# Substitutions in a nanobody designed against a Hyphomicrobiales phage protein

The target is a phage protein from Hyphomicrobiales, possibly a single domain of it.

Target sequence: MIEVQRVGEGDPLDFEVVVREGESETRHRVTMSDVKSKQLTAGKHTPERCLEAAFRFLLDREPKESILARFDMSVISRYFPEFEQELPRYLSRL

Starting nanobody, numbered sequentially along the chain: QVQLQESGGGLVQAGGSLRLSCAASGNTLSRHEVGWYRQAPGKEREFVAAITSGGSTYYADSVKGRFTISRDNAKNTVYLQMNSLKPEDTAVYYCASGMGRYWGQGTQVTVSS

Structure prediction before any mutation:
Amino acid sequence: MIEVQRVGEGDPLDFEVVVREGESETRHRVTMSDVKSKQLTAGKHTPERCLEAAFRFLLDREPKESILARFDMSVISRYFPEFEQELPRYLSRL
Amino acid sequence: QVQLQESGGGLVQAGGSLRLSCAASGNTLSRHEVGWYRQAPGKEREFVAAITSGGSTYYADSVKGRFTISRDNAKNTVYLQMNSLKPEDTAVYYCASGMGRYWGQGTQVTVSS
């Protein structure tokens, strides 16, 4: 289960993401520029849906405990170069 | 906590082959995407190949068709088979996981002409 909450206004956008698996949870602070959000979603999805899709992508590749506690969305493609190519598949499943 | 150790580097003639290993300890890699990266002297570290926990693979354009990444979860090890090596493949090769949280110390690959 992935919960996304916007915790600030302005640019970059600022979010808290909670990932729950059974009795355990992890919390992540994520920033994303408004421009990057629109680029990643082709303007068709909210930043919150973009983050949910991004976390589903990450959880297919990492346990929740290995996802960084604080990061900007740009970090994902640094370590997962397939991210921008694969993200539309995750957006379509929301 | 995952500790990574690369092995299998060395000196090889152009056109030759090497197989690199990335062995993990402390925890299992079975749920992690594992990537190989390389850094030549005076250059930035670059992506080479990655394998997901489900076995999907991704390659940099410069190595497609020559390099093959694979995993053996029973041995907690990821491999990089490097064929048709070129002098421009000369670099220190690193494996990494955990969004860059876990890195090996690197293994030197030198391809002579």

All structures and binding outcomes here are computational predictions, with no experimental measurements behind them.

## Y58N

The first design models Y58N, which appears to impair binding severely. In the starting nanobody, Y58 of CDR2 lies against E82 in a target loop. With asparagine there, the complex cannot be placed reliably, suggesting that a short amide is a poor replacement for the ring's broad surface.

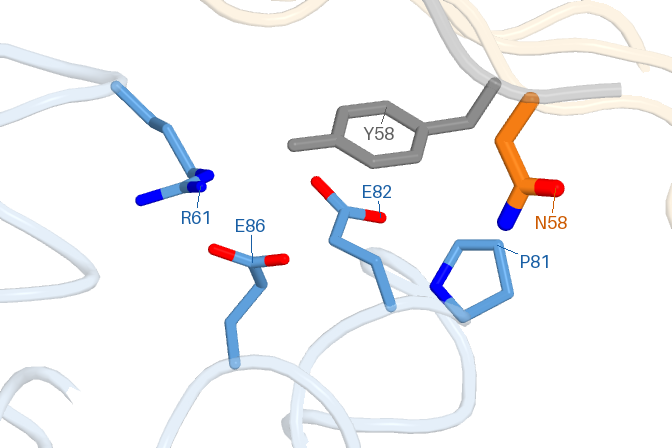
Y58N near target R61, P81, E82 and E86, with the old side chain gray, the new one orange and target residues blue. Each close-up shows one of several predicted models, with close polar atoms joined by dashes; the text counts only contacts that most of the models share.

## H32I, Y58G and G100M

Compared with the running best, H32I with Y58G and G100M is predicted to bind much more weakly. The binder's H32, in CDR1, rests on target P63 and hydrogen-bonds to S66, while its G100, in CDR3, only grazes target Y79. Isoleucine cannot make that hydrogen bond, and glycine at 58 removes the ring. No dependable pose emerges, and the three effects cannot be separated.

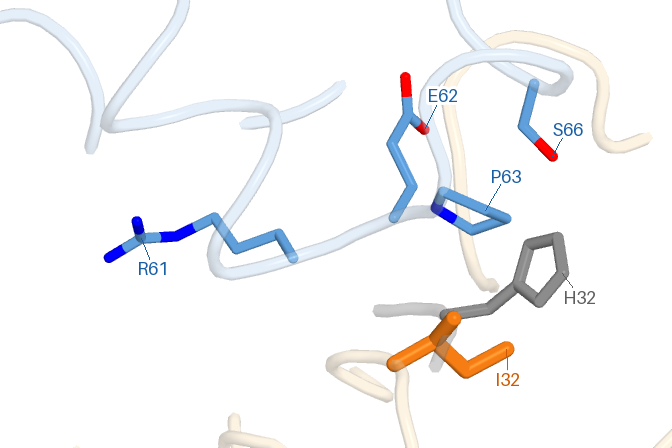
H32I beside target R61, E62, P63 and S66.

## G100A

The next variant carries G100A, and the predicted verdict is destabilizing for binding. Alanine adds just a methyl group near target Y79, yet the binding geometry becomes uncertain. The glycine's faint contact does not explain this, although CDR3 may need its backbone flexibility.

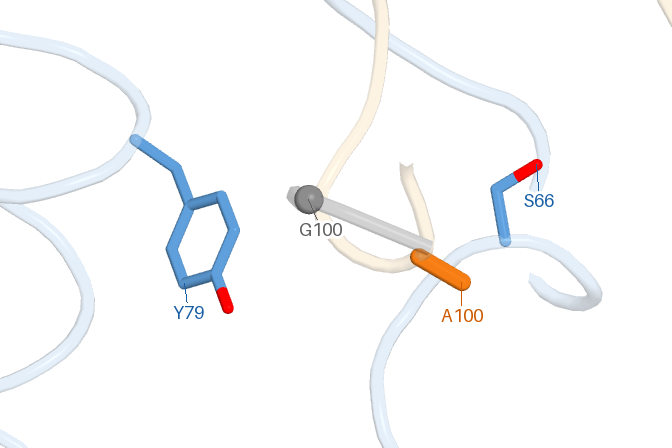
G100A near target S66 and Y79.

## S97E

Modeled here is S97E, which appears to impair binding. The binder's S97, in CDR3, just reaches target E62. The variant has no trustworthy pose, but a longer, negative side chain near that glutamate could cause repulsion or crowding.

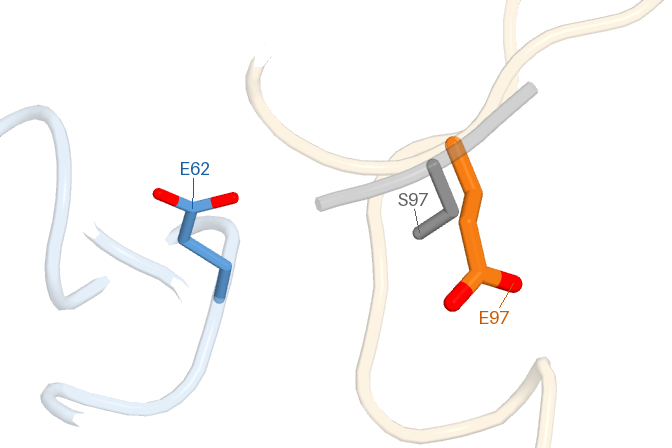
S97E near target E62.

## H32D

Against the running best, H32D is predicted to be far weaker. Histidine's contacts with target P63 and S66 give way to an unresolved binding mode. Aspartate offers less surface to the proline and brings negative charge toward target E62, either of which may contribute.

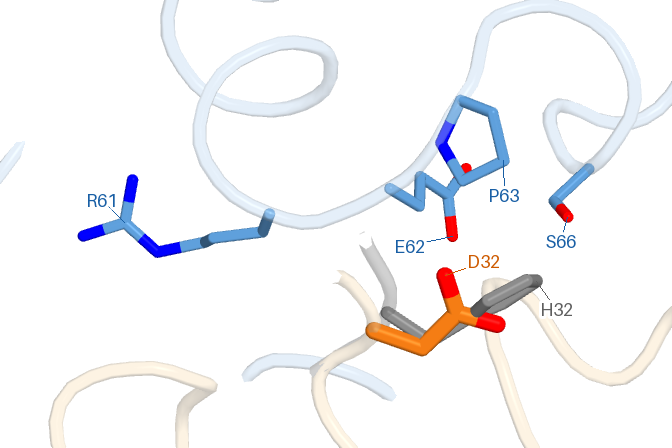
H32D beside target R61, E62, P63 and S66.

## H32L, S97F and G98A

This variant combines H32L, S97F and G98A, a set predicted to be strongly destabilizing for binding. Leucine removes the side chain that hydrogen-bonds to target S66. The other substitutions enlarge small CDR3 residues that skim target E62 and, for G98, also S66. Added hydrophobic bulk may suit this polar patch poorly, but the pose is unreliable and no single substitution can be blamed.

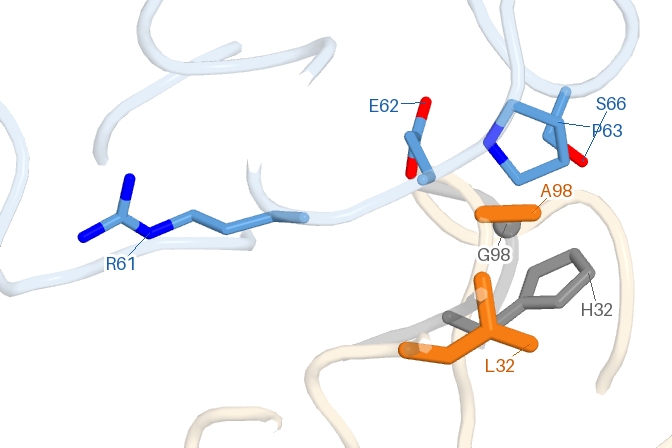
H32L and G98A near target R61, E62, P63 and S66.

## Y58L

The design with Y58L appears, in the model, to impair binding greatly. The tyrosine's packing on target E82 is again replaced by an uncertain pose. Since both leucine and asparagine fall short, the position probably needs something particular to tyrosine, such as its flat ring.

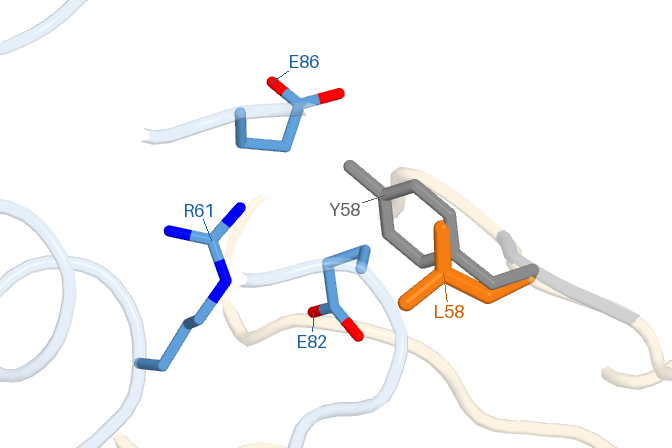
Y58L laid onto the earlier design's pose, near target R61, E82 and E86.

## G98K

Relative to the running best, G98K gives much weaker predicted binding. Lysine might be expected to pair with target E62, which the binder's glycine brushes along with S66. However, no convincing complex results, so the contacts offer no explanation. A nearby opposite charge is evidently not enough.

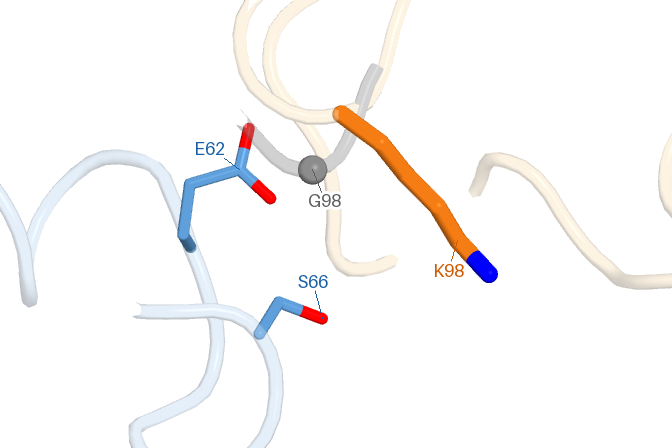
G98K near target E62 and S66.

## R31I, Y58E and R101Q

The substitutions here are R31I, Y58E and R101Q, computed together to be highly destabilizing for binding. The binder's R31, in CDR1, lies on target P63. Its R101, in CDR3, hydrogen-bonds to the backbone of target E65 and I67 and packs against S66. Glutamine shortens that reach, while glutamate at 58 puts a like charge by target E82. Either could matter, but the variant's placement is too uncertain to tell.

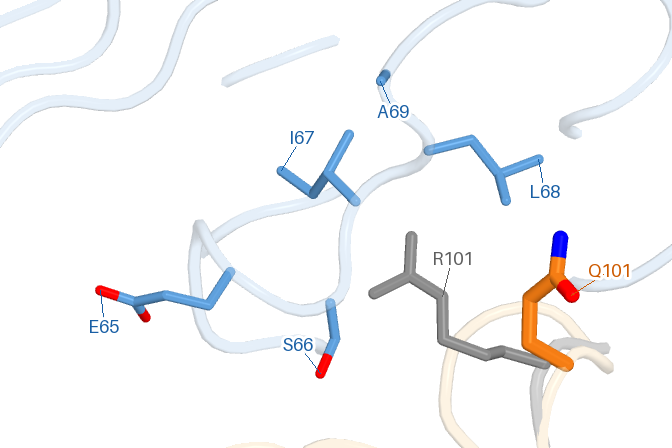
R101Q laid onto the earlier design's pose, with target E65, S66, I67, L68 and A69.

## E33Q

Modeled next is E33Q, which appears to enhance binding greatly. The binder's E33, in CDR1, forms a salt bridge with target R61 but also sits close to the negative E82. Glutamine gives up the salt bridge, packs on R61 and hydrogen-bonds to E82. It keeps the backbone pairing with R61 and the contact with F80, and its backbone gains a hydrogen bond to E62.

Turning a repulsion into a hydrogen bond probably outweighs the lost ion pair. E33Q is carried forward in the new running best.

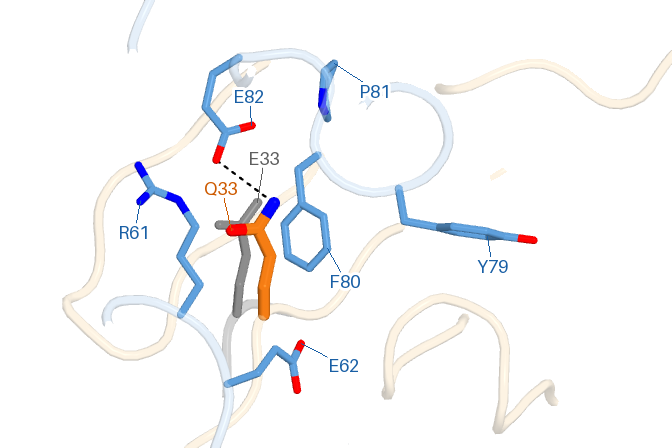
E33Q among target R61, E62, Y79, F80, P81 and E82.

## M99F, G100Y and R101G

Versus the running best, M99F with G100Y and R101G is predicted to be far weaker. The binder's M99, in CDR3, sits among the hydrophobic target residues L58, I67, L68, F71 and F80. Phenylalanine extends this to V75, I76 and Y79, and the new Y100 lies on S66 and L68.

However, G101 loses arginine's hydrogen bonds to the target backbone at E65, S66 and I67, and the binder's H32 and Q33 lose their hydrogen bonds to E62. Wider hydrophobic contact apparently fails to offset these polar losses, though no substitution is isolated here.

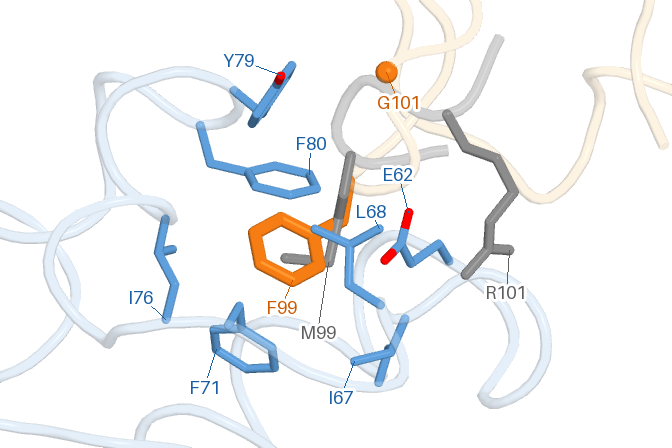
M99F and R101G with target E62, I67, L68, F71, I76, Y79 and F80.

## G98E

This variant introduces G98E, and the predicted verdict is stabilizing for binding. Where glycine only skims target E62, S66 and L68, glutamate packs against S66 and hydrogen-bonds to it. The binder's framework Y37 gains a hydrogen bond to the backbone of target R78, while Q33 loses its backbone pairing with R61 and R101 its bond to S66.

Glutamate may suit the serine hydroxyl better than lysine does, although lysine was tried before E33Q. G98E joins the running best.

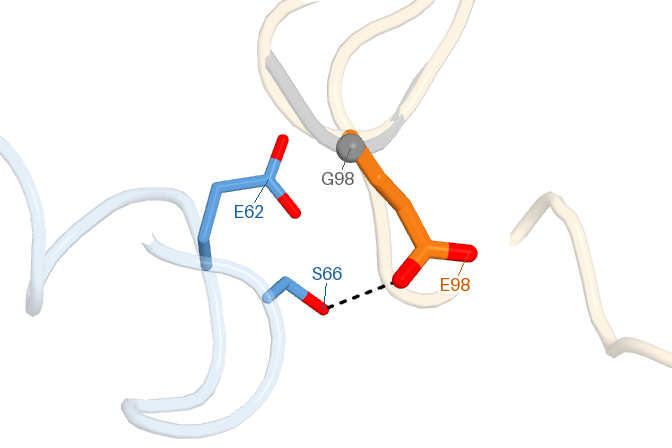
G98E beside target E62 and S66.

## R31K

The model of R31K appears to leave binding essentially unaffected. In the running best, the binder's R31 only brushes target R61, E62 and P63, and lysine does the same. A conservative swap at so peripheral a site probably changes little, and arginine stays.

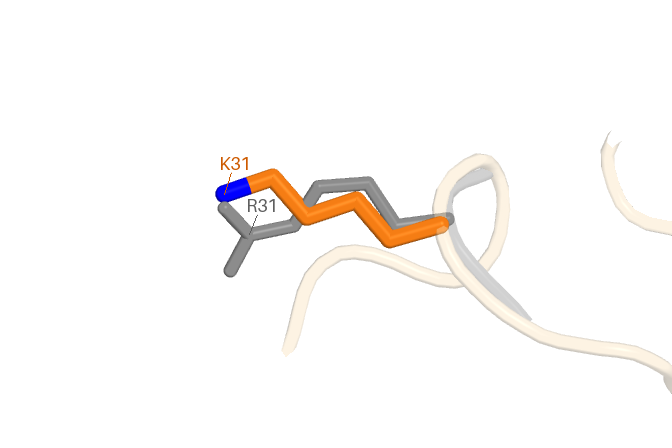
R31K, with no target residue close enough to be drawn.

## R101G

Compared with the running best, R101G alone is predicted to bind far more weakly. Arginine hydrogen-bonds to the backbone of target E65 and I67 and lies across S66 and L68, whereas glycine holds no lasting contact. The binder's Y37 also loses its bond to target R78, and renewed contacts between Q33 and target R61 do not compensate. The arginine therefore seems to anchor CDR3, its long side chain donating hydrogen bonds to backbone carbonyls.

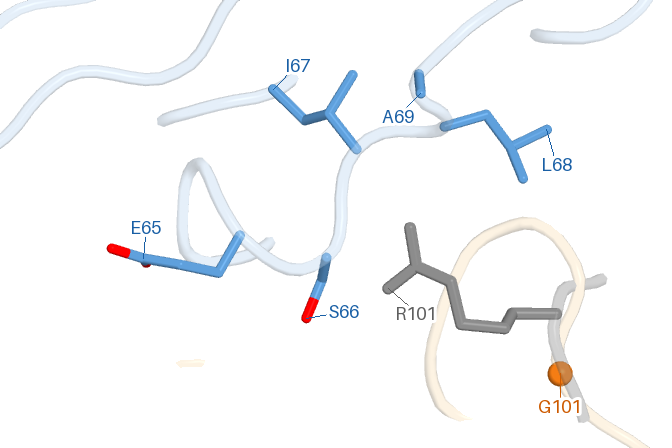
R101G with target E65, S66, I67, L68 and A69.

## H32R, T52S and S53R

The changes in this design are H32R, T52S and S53R, together predicted to be stabilizing for binding. Like histidine, the binder's R32 packs on target E62 and P63, but its hydrogen bond goes to S66 instead of E62. In CDR2, S52 loses threonine's marginal contact with target E82, and R53 packs against target R61, which serine hardly reaches.

The longer side chains may cover this target loop better, though the gain cannot be assigned to any one substitution. All three are carried forward.

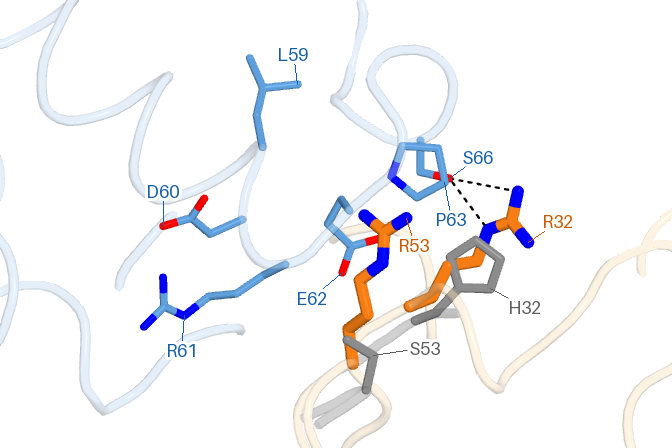
H32R and S53R beside target L59, D60, R61, E62, P63 and S66.

## R31K with R32, S52 and R53 in place

Modeled on this updated background, R31K again appears to leave binding about the same. The binder's R31 now packs on target P63, while lysine makes only glancing contact with R61, E62 and P63. That packing seems to contribute little, and the running best is unchanged.

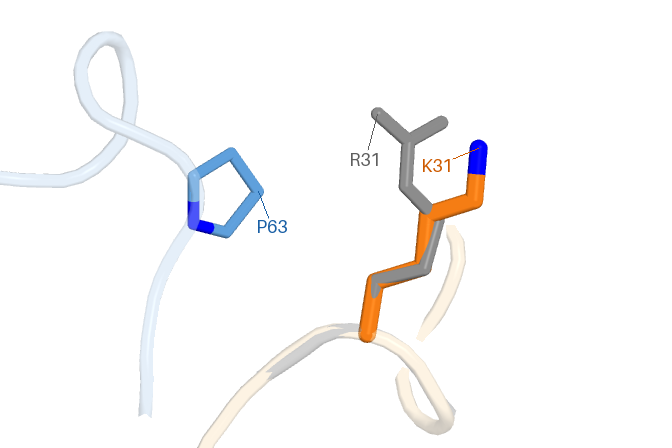
R31K near target P63.

## R32Y

Against the running best, R32Y is predicted to be weaker. Tyrosine packs on target E62, P63 and S66 but lacks arginine's hydrogen bond to S66. The binder's R53 gains hydrogen bonds to the backbone of target L59 and D60 and contact with E62, without making up the difference. Position 32 may need a well-placed hydrogen-bond donor in addition to packing surface.

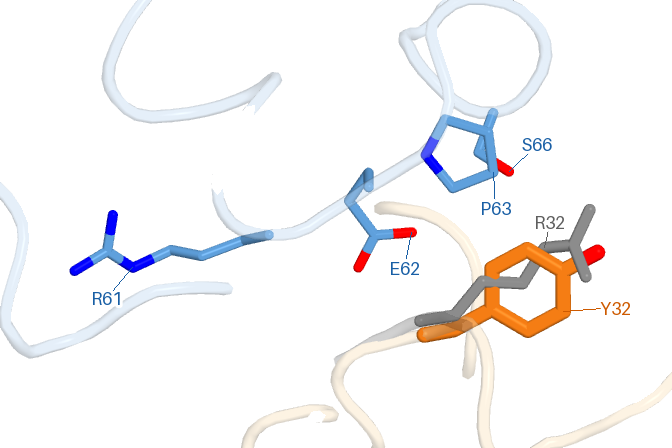
R32Y beside target R61, E62, P63 and S66.

## M99F

This variant carries M99F alone, and the computed verdict is strongly destabilizing for binding. Both side chains contact target I67, L68 and F80, but phenylalanine touches L58 in place of F71. The binder's R101 also shifts a backbone-directed hydrogen bond from target E65 to S66. These modest changes do not fully explain so large a drop, but flexible methionine may fit the hydrophobic site better than a rigid ring.

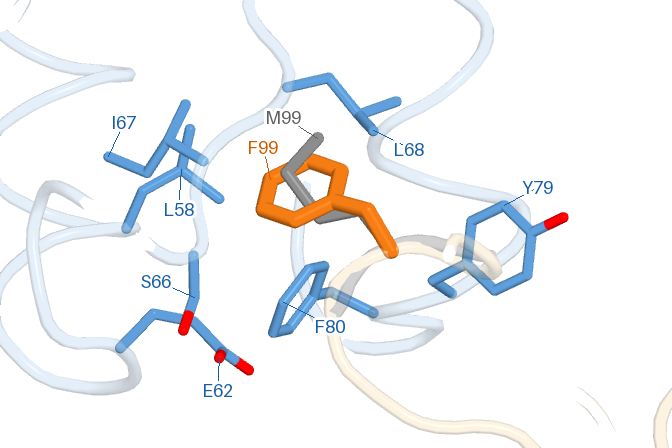
M99F among target L58, E62, S66, I67, L68, Y79 and F80.

## R53K

What is modeled here is R53K, and it appears to leave binding largely unaffected. The binder's lysine packs on target R61 as arginine does, suggesting that the contact relies on a long side chain more than on the guanidinium group. R53 is retained.

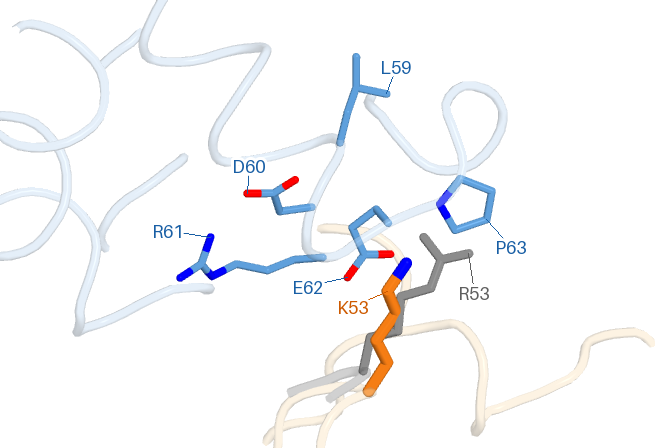
R53K near target L59, D60, R61, E62 and P63.

## Final design and target preferences

The best design overall carries H32R, E33Q, T52S, S53R and G98E. It has a confidently modeled interface and is predicted to bind far better than the starting nanobody.

Final sequence: QVQLQESGGGLVQAGGSLRLSCAASGNTLSRRQVGWYRQAPGKEREFVAAISRGGSTYYADSVKGRFTISRDNAKNTVYLQMNSLKPEDTAVYYCASEMGRYWGQGTQVTVSS

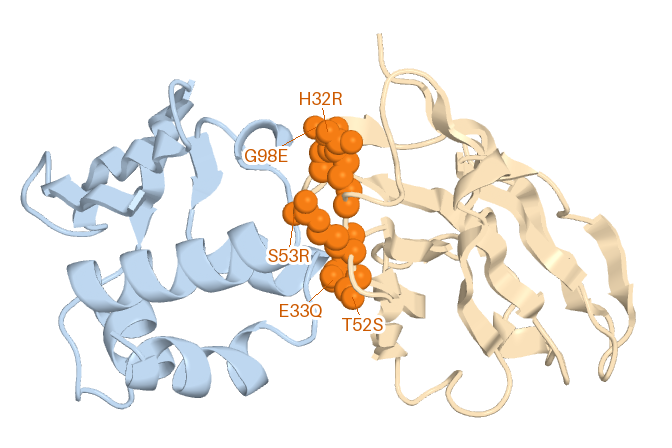
The whole final complex, with the target pale blue, the binder pale orange and side chains that differ from the start as orange spheres.

The predictions favor a binder that fills a hydrophobic site and surrounds it with well-placed hydrogen bonds. Methionine at binder position 99 sits against target I67, L68, F71 and F80, and arginine at 101 holds the target backbone at E65 and I67. Tyrosine is favored at 58, over target P81 and E82. The binder's framework Y37, F47 and W103 contact the target stretch from R78 to P81, but their importance is untested.

At binder position 33, the predictions favor a neutral amide that can hydrogen-bond to target E82. Around target S66, they favor glutamate at 98 and a donor such as arginine at 32, although that arginine arrives with two other substitutions. Positions 31 and 53 accept either arginine or lysine.

The substitutions to avoid, according to the models, are phenylalanine at binder position 99, glycine at 101, non-aromatic replacements for Y58, acidic residues at 32, 33 or 97, tyrosine at 32 and lysine at 98. Glycine is best kept at 100, where even alanine lowers predicted binding.